The target is a bacterial cytochrome c.

Target sequence: MDRGVIIYEDFCMNCHLVDGEGVENVIPPLALSDFLMKNREESLKVVKFGQSGKIVVNGKTYNGTMTAMGLTGQEIADVMNYITNSFGNSNAIKFTEQEVLKIEK

Starting nanobody binder, numbered sequentially along its chain: QLQLVESGGGLVQAGGSLRLSCTASGRSLLMGWFRQGPGKEREFVALIAVIGGITYYADSVKGRFTISRDNAKNTLYLQMNSLKSEDTAVYYCAAIAKDRETKKTELYWGKGTRVTVSS

Structure prediction before any mutation:
Amino acid sequence: MDRGVIIYEDFCMNCHLVDGEGVENVIPPLALSDFLMKNREESLKVVKFGQSGKIVVNGKTYNGTMTAMGLTGQEIADVMNYITNSFGNSNAIKFTEQEVLKIEK
Amino acid sequence: QLQLVESGGGLVQAGGSLRLSCTASGRSLLMGWFRQGPGKEREFVALIAVIGGITYYADSVKGRFTISRDNAKNTLYLQMNSLKSEDTAVYYCAAIAKDRETKKTELYWGKGTRVTVSS
Repeated sequence: MDRGVIIYEDFCMNCHLVDGEGVENVIPPLALSDFLMKNREESLKVVKFGQSGKIVVNGKTYNGTMTAMGLTGQEIADVMNYITNSFGNSNAIKFTEQEVLKIEK
Repeated sequence: QLQLVESGGGLVQAGGSLRLSCTASGRSLLMGWFRQGPGKEREFVALIAVIGGITYYADSVKGRFTISRDNAKNTLYLQMNSLKSEDTAVYYCAAIAKDRETKKTELYWGKGTRVTVSS
């Protein structure tokens, strides 16, 4: 949690904002995000490799680009544990560095 | 309290160009431009992340408008090319920042600068 918060503030909050709310119709929310909470592997791919093109979050379409942030496997695990347990989200299955390292394009 | 001061608005012929500027008094997470045309709701135009420089554009302005930022001057720009009559609006500089007292994200607006595109 402490490491995850720092990583969120340094790399993610600039776009997804203080409470993970995003910007309506521009930047998808992390708060109560169906995409994030129902698509564990795909969410890891977004953070590890970036994302471009259309995605649907909470029934709304977003068509932007999120560049890869250059985070280590441990940093990705830490921030994923933070965001999936913050902003109204709840996740009982912790992310680990090894899980992140196994993720391929 | 974050303050935003726009400049650069004016009258321009269709097909012409204008460059809007906005100077901010403090730090923010995102900066951008919104506009409100006659009889319309305020609408999103463009947004830029202060760190990393990722940009977002409304479909109606993609390829014609360019948002940019000079970090040293804490100044936001909007280069508007190939202007159309439907671009006529009051353009508002916006900043999205963490409010120190509430600890929440807050949206701050400038007073706006008028752009009129004549045919």

All structures and binding effects described here are predicted by computation, and none is measured.

## Step 1: positions 56 and 105

Changing binder Tyr56 to Leu and Thr105 to Leu gives a variant that ranks lower than the starting design, which remains the incumbent. Tyr56 originally rests against target Val26 and Ile27, while Thr105 contacts target Leu17 and hydrogen-bonds to Glu21 and the Val18 backbone. Leucine offers neither a ring nor a hydroxyl, so either loss could matter, but the variant cannot be placed reliably.

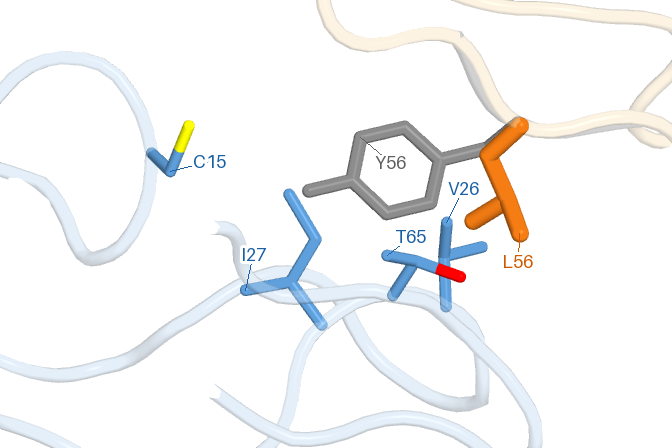
Tyr56 to Leu is overlaid on the incumbent's pose, with the old side chain gray, the new one orange, and target Cys15, Val26, Ile27 and Thr65 blue. These views use one predicted model apiece and draw its polar contacts as dashes; the description keeps to bonds found in a majority of the models.

## Step 2: positions 51 and 99

With Ile51 to Lys and Asp99 to Asn, the nanobody is predicted to bind more weakly. In the incumbent, Ile51 lies against target Asn14 and Asp99 has no persistent partner. The variant's binding geometry is uncertain, so the contacts do not show which substitution is responsible.

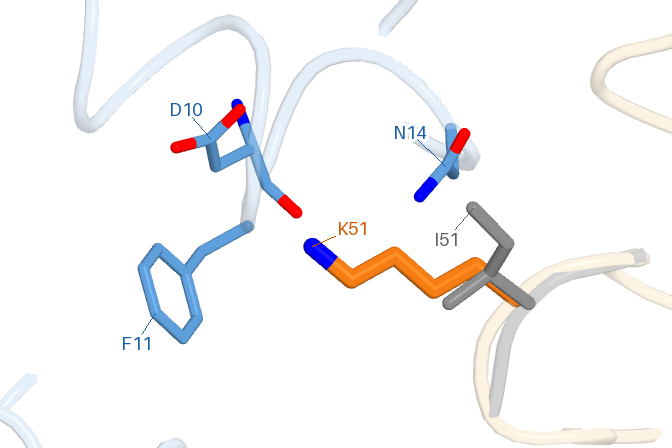
Ile51 to Lys is superimposed on the incumbent's pose near target Asp10, Phe11 and Asn14.

## Step 3: positions 30 and 105

The predicted effect of binder Leu30 to Phe with Thr105 to Ser is negative. Leu30 sits against target Leu17 and Ile27, where a ring may be too bulky. Serine keeps the hydroxyl of Thr105 but lacks the methyl that may help it fit against target Leu17. Without a dependable model of the variant, both explanations are tentative.

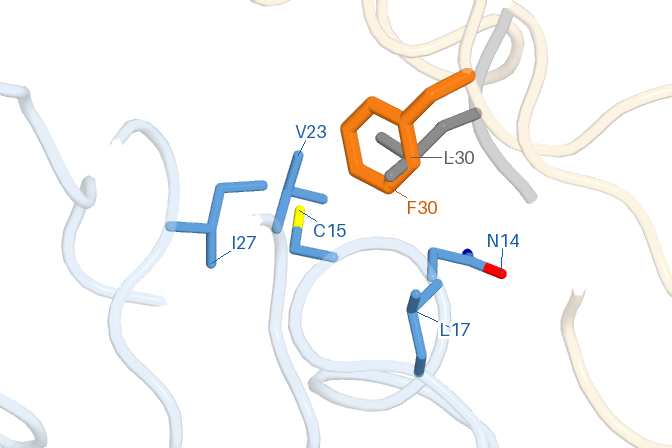
Leu30 to Phe is shown with target Cys15, Leu17, Val23 and Ile27.

## Step 4: positions 29, 47 and 98

A binder carrying Leu29 to His, Leu47 to Val and Lys98 to Ile ranks lower. The original side chains meet target Leu17, Val23 and Val18, respectively, and the new contacts are unresolved. Added polarity, shorter reach or altered branching could each impair the fit to these nonpolar residues.

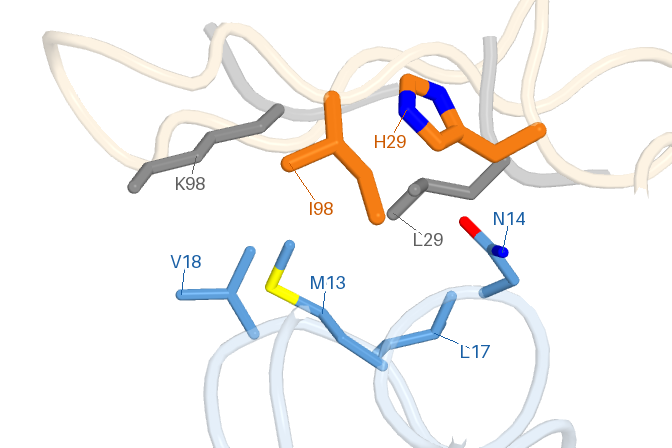
Lys98 to Ile and Leu29 to His appear beside target Met13, Asn14, Leu17 and Val18.

## Step 5: positions 29 and 30

After Leu29 to Phe and Leu30 to Met, the nanobody is predicted to bind more weakly. Both leucines contact target Leu17, and Leu30 also reaches target Ile27. The replacements remain hydrophobic, which suggests that shape matters here, although the modelled complex is too uncertain to show how.

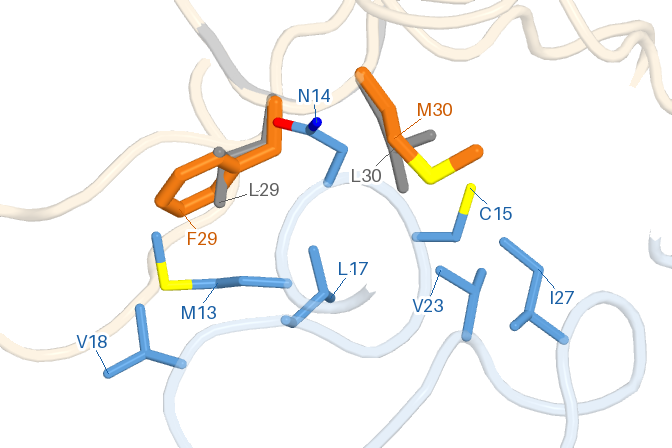
Leu30 to Met and Leu29 to Phe are overlaid on the incumbent's pose near target Met13, Leu17 and Ile27.

## Step 6: positions 52 and 106

Combining binder Gly52 to Asn with Glu106 to Ala gives a design that ranks higher and becomes the incumbent. Asn52 brushes target Asn14, whereas glycine has no lasting contact, and neither residue at position 106 engages the target steadily. Removing a negative charge might help near target Asp19 and Glu21, but direct contacts explain little of the gain.

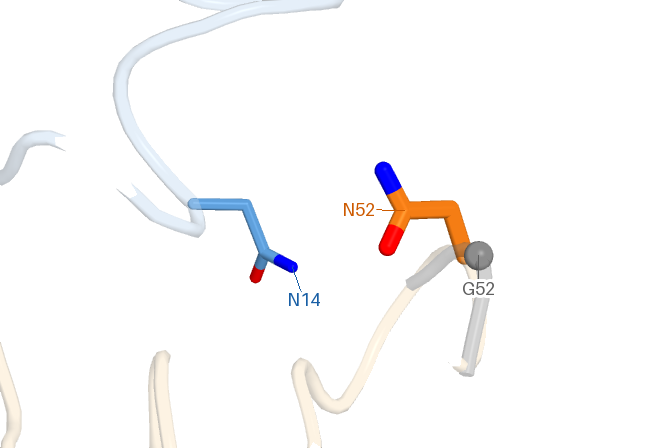
Gly52 to Asn is shown beside target Asn14.

## Step 7: positions 103 and 105

For binder Lys103 to Tyr and Thr105 to Lys, the predicted effect is strongly negative. In the incumbent, Lys103 grazes target Val18 and Thr105 hydrogen-bonds to target Glu21; the variant has no reliable placement. Although lysine could complement that glutamate's charge, it may be too long for the space threonine occupies.

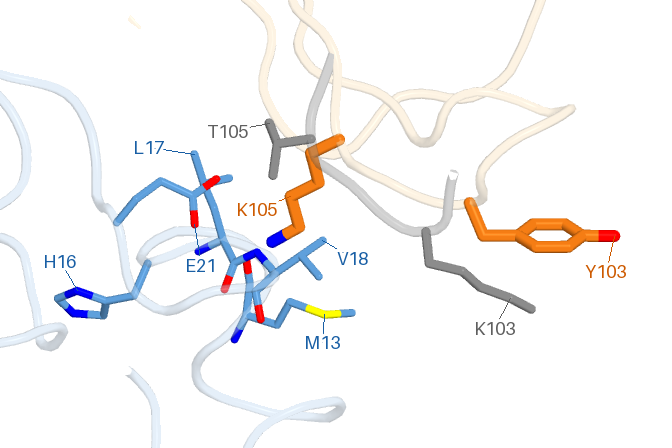
Thr105 to Lys and Lys103 to Tyr are laid onto the incumbent's pose near target Leu17, Val18 and Glu21.

## Step 8: positions 54 and 105

The binder with Ile54 to Trp and Thr105 to Gln ranks far lower. Ile54 only skims target Thr65, Thr67 and Met69, and tryptophan may crowd that loop. Glutamine can form hydrogen bonds, but its length may spoil the geometry Thr105 has with target Glu21. The variant's own contacts cannot be assigned.

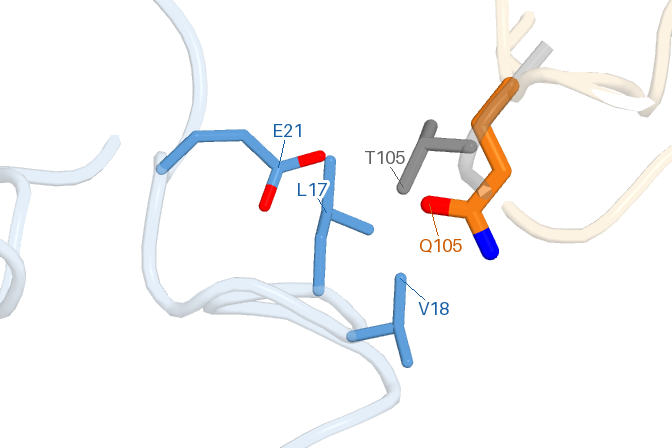
Thr105 to Gln appears with target Leu17, Val18 and Glu21.

## Step 9: positions 29, 47 and 49

With Leu29 to Gln, Leu47 to Tyr and Ala49 to Ser, the nanobody is predicted to bind much more weakly. Leu29 lies against target Asn14 and Leu17, Leu47 against target Val23 and Val26, and Ala49 lightly against target Asn14 and Cys15. Each substitution adds polarity to a largely nonpolar interface, a plausible cost, though the variant's orientation is uncertain.

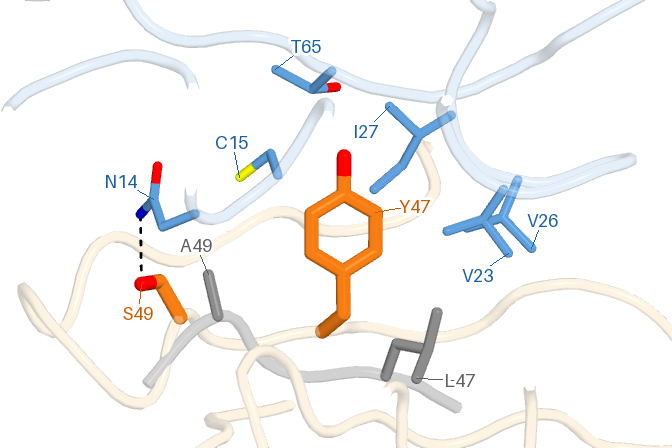
Leu47 to Tyr and Ala49 to Ser are shown with target Asn14, Cys15, Val23 and Val26.

## Step 10: positions 29, 51 and 52

Binder Leu29 to Phe, Ile51 to Lys and Asn52 to Leu together have a positive predicted effect, and all are carried forward. Phe29 keeps leucine's contacts with target Asn14 and Leu17 and extends to Met13 and Val18. Lys51 stays against target Asn14 and adds a hydrogen bond to the Asp10 backbone. Leu52 trades a glancing contact with target Asn14 for hydrophobic packing against Met69.

These gains apparently outweigh the loss of contact between binder Leu30 and target Leu17, and between binder Leu47 and target Val26. Phe29 and Lys51 also occur in the lower-ranked variants of steps 5 and 2, so the accompanying residues seem to matter.

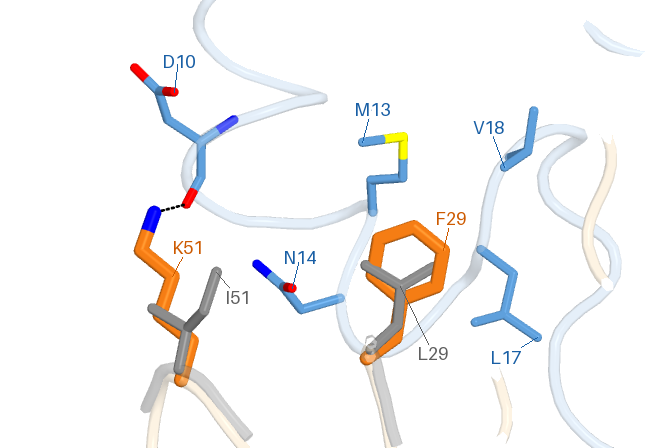
Leu29 to Phe and Ile51 to Lys appear with target Asp10, Met13, Asn14, Leu17 and Val18.

## Step 11: positions 51, 103 and 107

The binder with Lys51 to Ile, Lys103 to Gly and Leu107 to Tyr ranks higher and replaces the incumbent. Ile51 gives up the hydrogen bond to target Asp10 and only brushes Asn14. Position 103 still grazes target Val18, while Tyr107 makes a faint new contact with target Val23. These changes do not readily explain the gain, but they suggest that the Asp10 bond is dispensable.

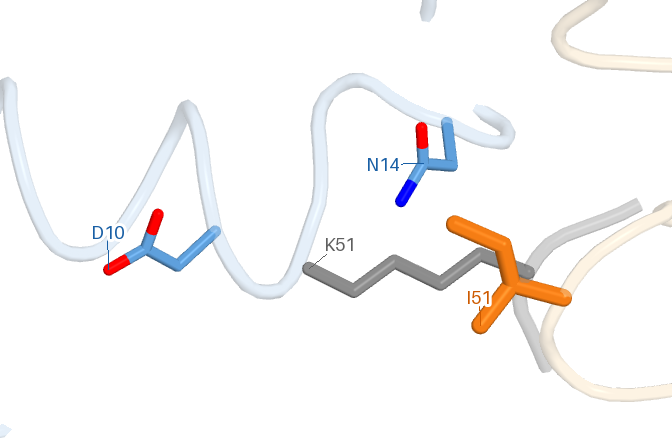
Lys51 to Ile is shown near target Asp10 and Asn14.

## Step 12: positions 52 and 103

Binder Leu52 to Asn and Gly103 to Lys leave the ranking essentially unchanged, and the incumbent stays. Asn52 loses leucine's contact with target Met69, while position 103 remains marginally in touch with target Val18. Unless the substitutions offset each other, the Met69 contact seems to contribute little.

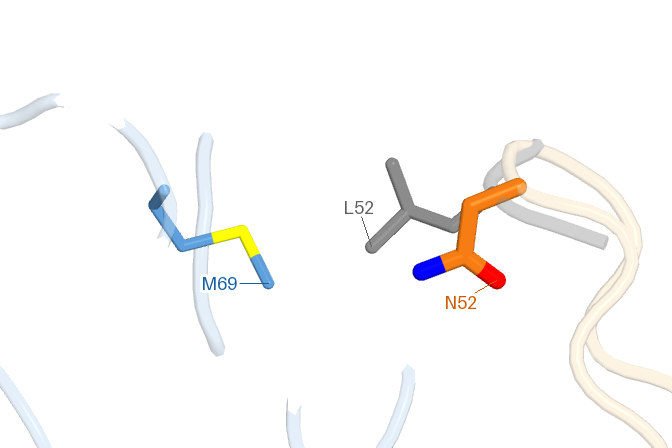
Leu52 to Asn is shown beside target Met69.

## Step 13: positions 30 and 96

Changing Leu30 to Phe and Ile96 to Met yields a nanobody predicted to bind far more weakly. Leu30 contacts target Ile27, whereas Phe30 also meets target Cys15, Leu17 and Val23. Position 96 switches from target Leu17 to Val23. Broader contact need not mean a better fit: the ring may crowd this patch, consistent with step 3, or the lost Ile96 contact may be costly.

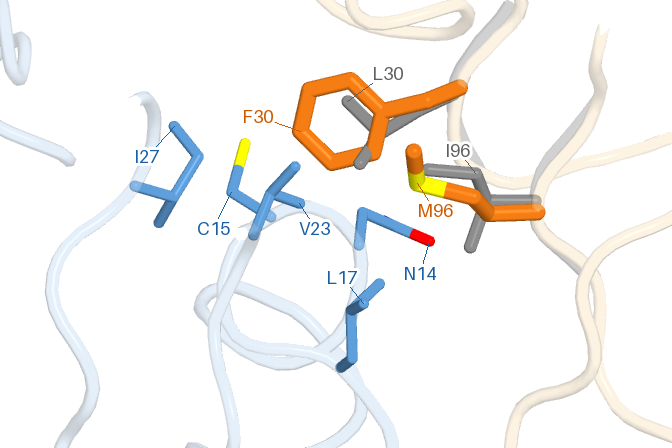
Leu30 to Phe and Ile96 to Met appear among target Cys15, Leu17, Val23 and Ile27.

## Step 14: positions 51 and 105

The predicted effect of binder Ile51 to Asn with Thr105 to Trp is strongly negative. Ile51 has only slight contact with target Asn14, whereas Thr105 in this incumbent adjoins target Leu17 and hydrogen-bonds to Glu21 and the Val18 backbone. A bulky indole at that site is the likelier cause, though no trustworthy arrangement emerges for the variant.

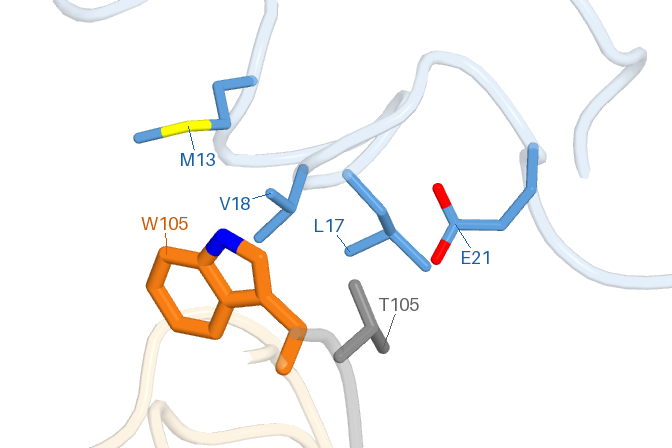
Thr105 to Trp is superimposed on the incumbent's pose near target Met13, Leu17, Val18 and Glu21.

## Step 15: positions 29 and 51

With Phe29 to Leu and Ile51 to Lys, the binder ranks about level with the incumbent, which is retained. Leu29 loses target Met13 and Val18 but keeps Asn14 and Leu17, and its backbone gains a hydrogen bond to target Asn14. Lys51 skims target Asp10 as well as Asn14, and binder Thr105 loses its packing against target Leu17. The new hydrogen bond may compensate for the reduced nonpolar contact.

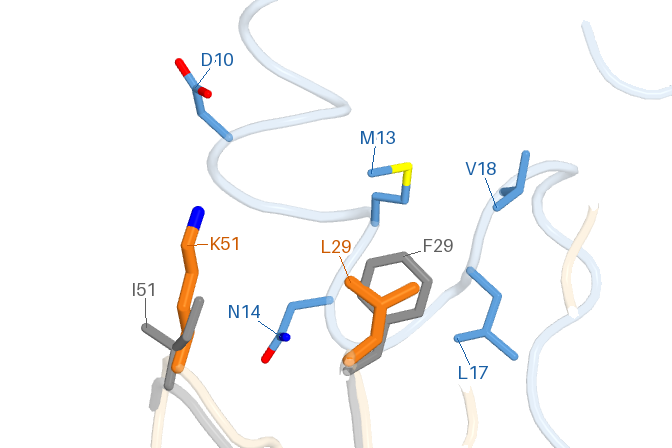
Phe29 to Leu and Ile51 to Lys are shown with target Asp10, Met13, Asn14, Leu17 and Val18.

## Step 16: positions 49, 56 and 103

A binder bearing Ala49 to Leu, Tyr56 to Phe and Gly103 to Ala ranks far lower. Leu49 presses against target Asn14 and Cys15, where alanine just reaches Cys15. Phe56 retains target Val26 and Ile27, and Ala103 still grazes target Val18. Elsewhere, binder Leu47 gains target Val26 and binder Leu52 loses target Met69. Extra bulk at position 49 may shift the binder, but loss of the tyrosine hydroxyl or of glycine's flexibility could also contribute.

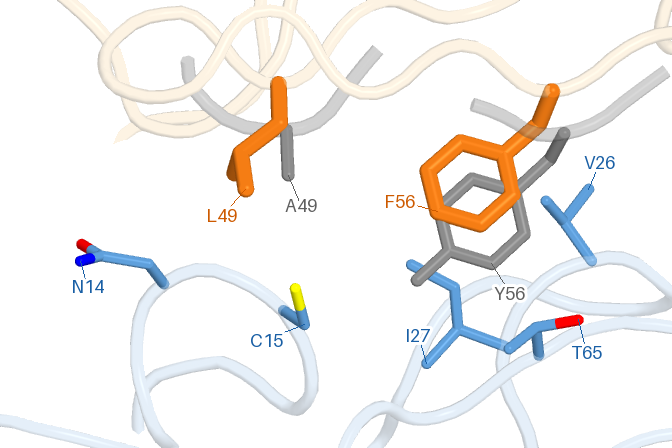
Tyr56 to Phe and Ala49 to Leu appear with target Asn14, Cys15, Val26 and Ile27.

## Step 17: positions 29, 104 and 105

After Phe29 to Leu, Lys104 to Arg and Thr105 to Ala, the nanobody is predicted to bind much more weakly. Leu29 again loses target Met13 and Val18, Arg104 preserves the salt bridge to target Asp19, and binder Leu30 gains contact with target Cys15. Ala105 still meets target Leu17 but forfeits the hydrogen bonds to Glu21 and the Val18 backbone. Because Leu29 is tolerated in step 15, the missing hydroxyl is the most plausible cause, although it is not tested alone.

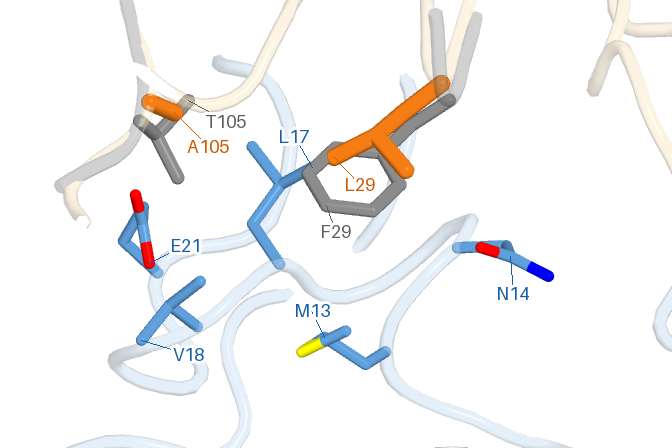
Phe29 to Leu and Thr105 to Ala are shown with target Met13, Leu17, Val18 and Glu21.

## Step 18: positions 29, 96 and 107

Binder Phe29 to Glu, Ile96 to Trp and Tyr107 to Trp have a large negative predicted effect. Phe29 and Ile96 both cover target Leu17, and Tyr107 brushes target Val23. Glutamate would bring charge to a mostly nonpolar surface, and the tryptophans may not fit, but the variant's position is too uncertain to distinguish these causes.

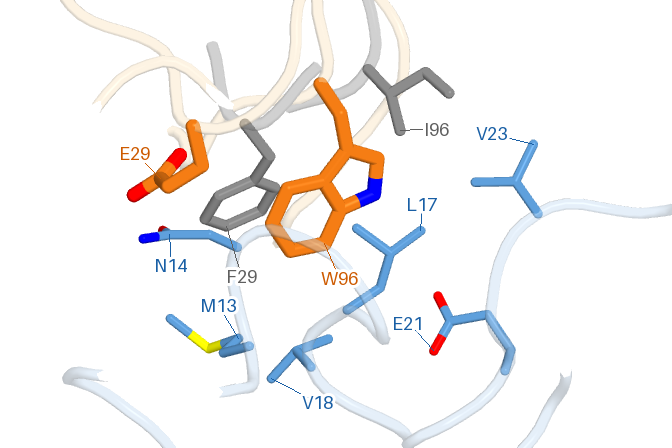
Phe29 to Glu and Ile96 to Trp appear near target Met13, Leu17, Val18 and Val23.

## Step 19: positions 30 and 107

Changing binder Leu30 to Gln and Tyr107 to Val produces a variant that ranks far lower. Leu30 rests on target Ile27, while Tyr107 scarcely reaches target Val23; the replacements cannot be located with confidence. Burying a polar amide beside target Ile27 is probably unfavorable, although the loss of Tyr107 may also count.

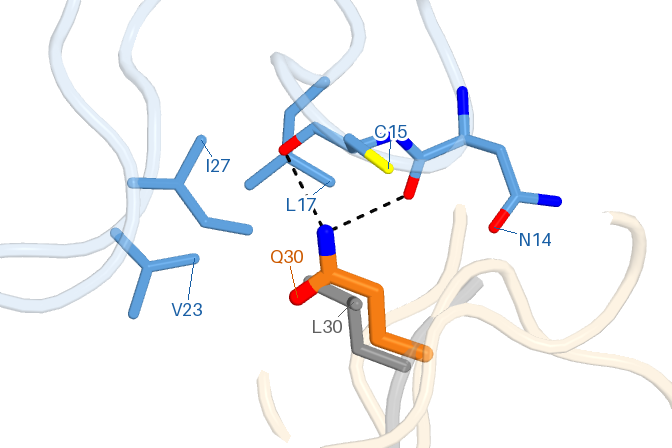
Leu30 to Gln is shown with target Cys15, Leu17, Val23 and Ile27.

## Final design and what the predictions favor

The incumbent from step 11 is the best overall, ranking far higher than the start with a confidently modelled interface. Its net substitutions are Leu29 to Phe, Gly52 to Leu, Lys103 to Gly, Glu106 to Ala and Leu107 to Tyr.

Final sequence: QLQLVESGGGLVQAGGSLRLSCTASGRSFLMGWFRQGPGKEREFVALIAVILGITYYADSVKGRFTISRDNAKNTLYLQMNSLKSEDTAVYYCAAIAKDRETGKTAYYWGKGTRVTVSS

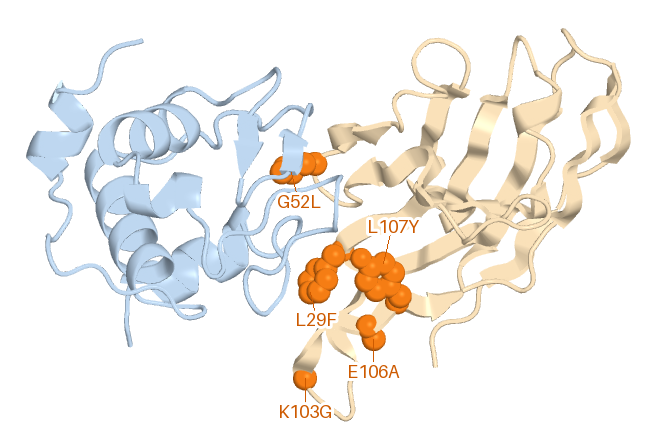
The final complex is shown with the target pale blue, the binder pale orange, and side chains that differ from the start as orange spheres.

The predictions favor closely fitted hydrophobic side chains over the target loops bearing Leu17, Val18, Val23, Val26 and Ile27. On the binder, this means Phe or Leu at position 29, together with Leu30, Phe44, Leu47, Tyr56 and Ile96, with Lys98 lying against target Val18. Beside that patch, they favor binder Thr105, whose compact, hydroxyl-bearing side chain suits target Glu21 and the Val18 backbone; every variant replacing it ranks lower, though always alongside other substitutions. Binder Lys104 supplies a positive charge opposite target Asp19.

Binder positions 51, 52 and 103 appear more permissive. With the caveat that substitutions are evaluated in groups, the predictions favor avoiding extra bulk at positions 30, 49, 96 and 105, polar or charged replacements at 29, 30 and 47, and loss of the hydroxyl at 105.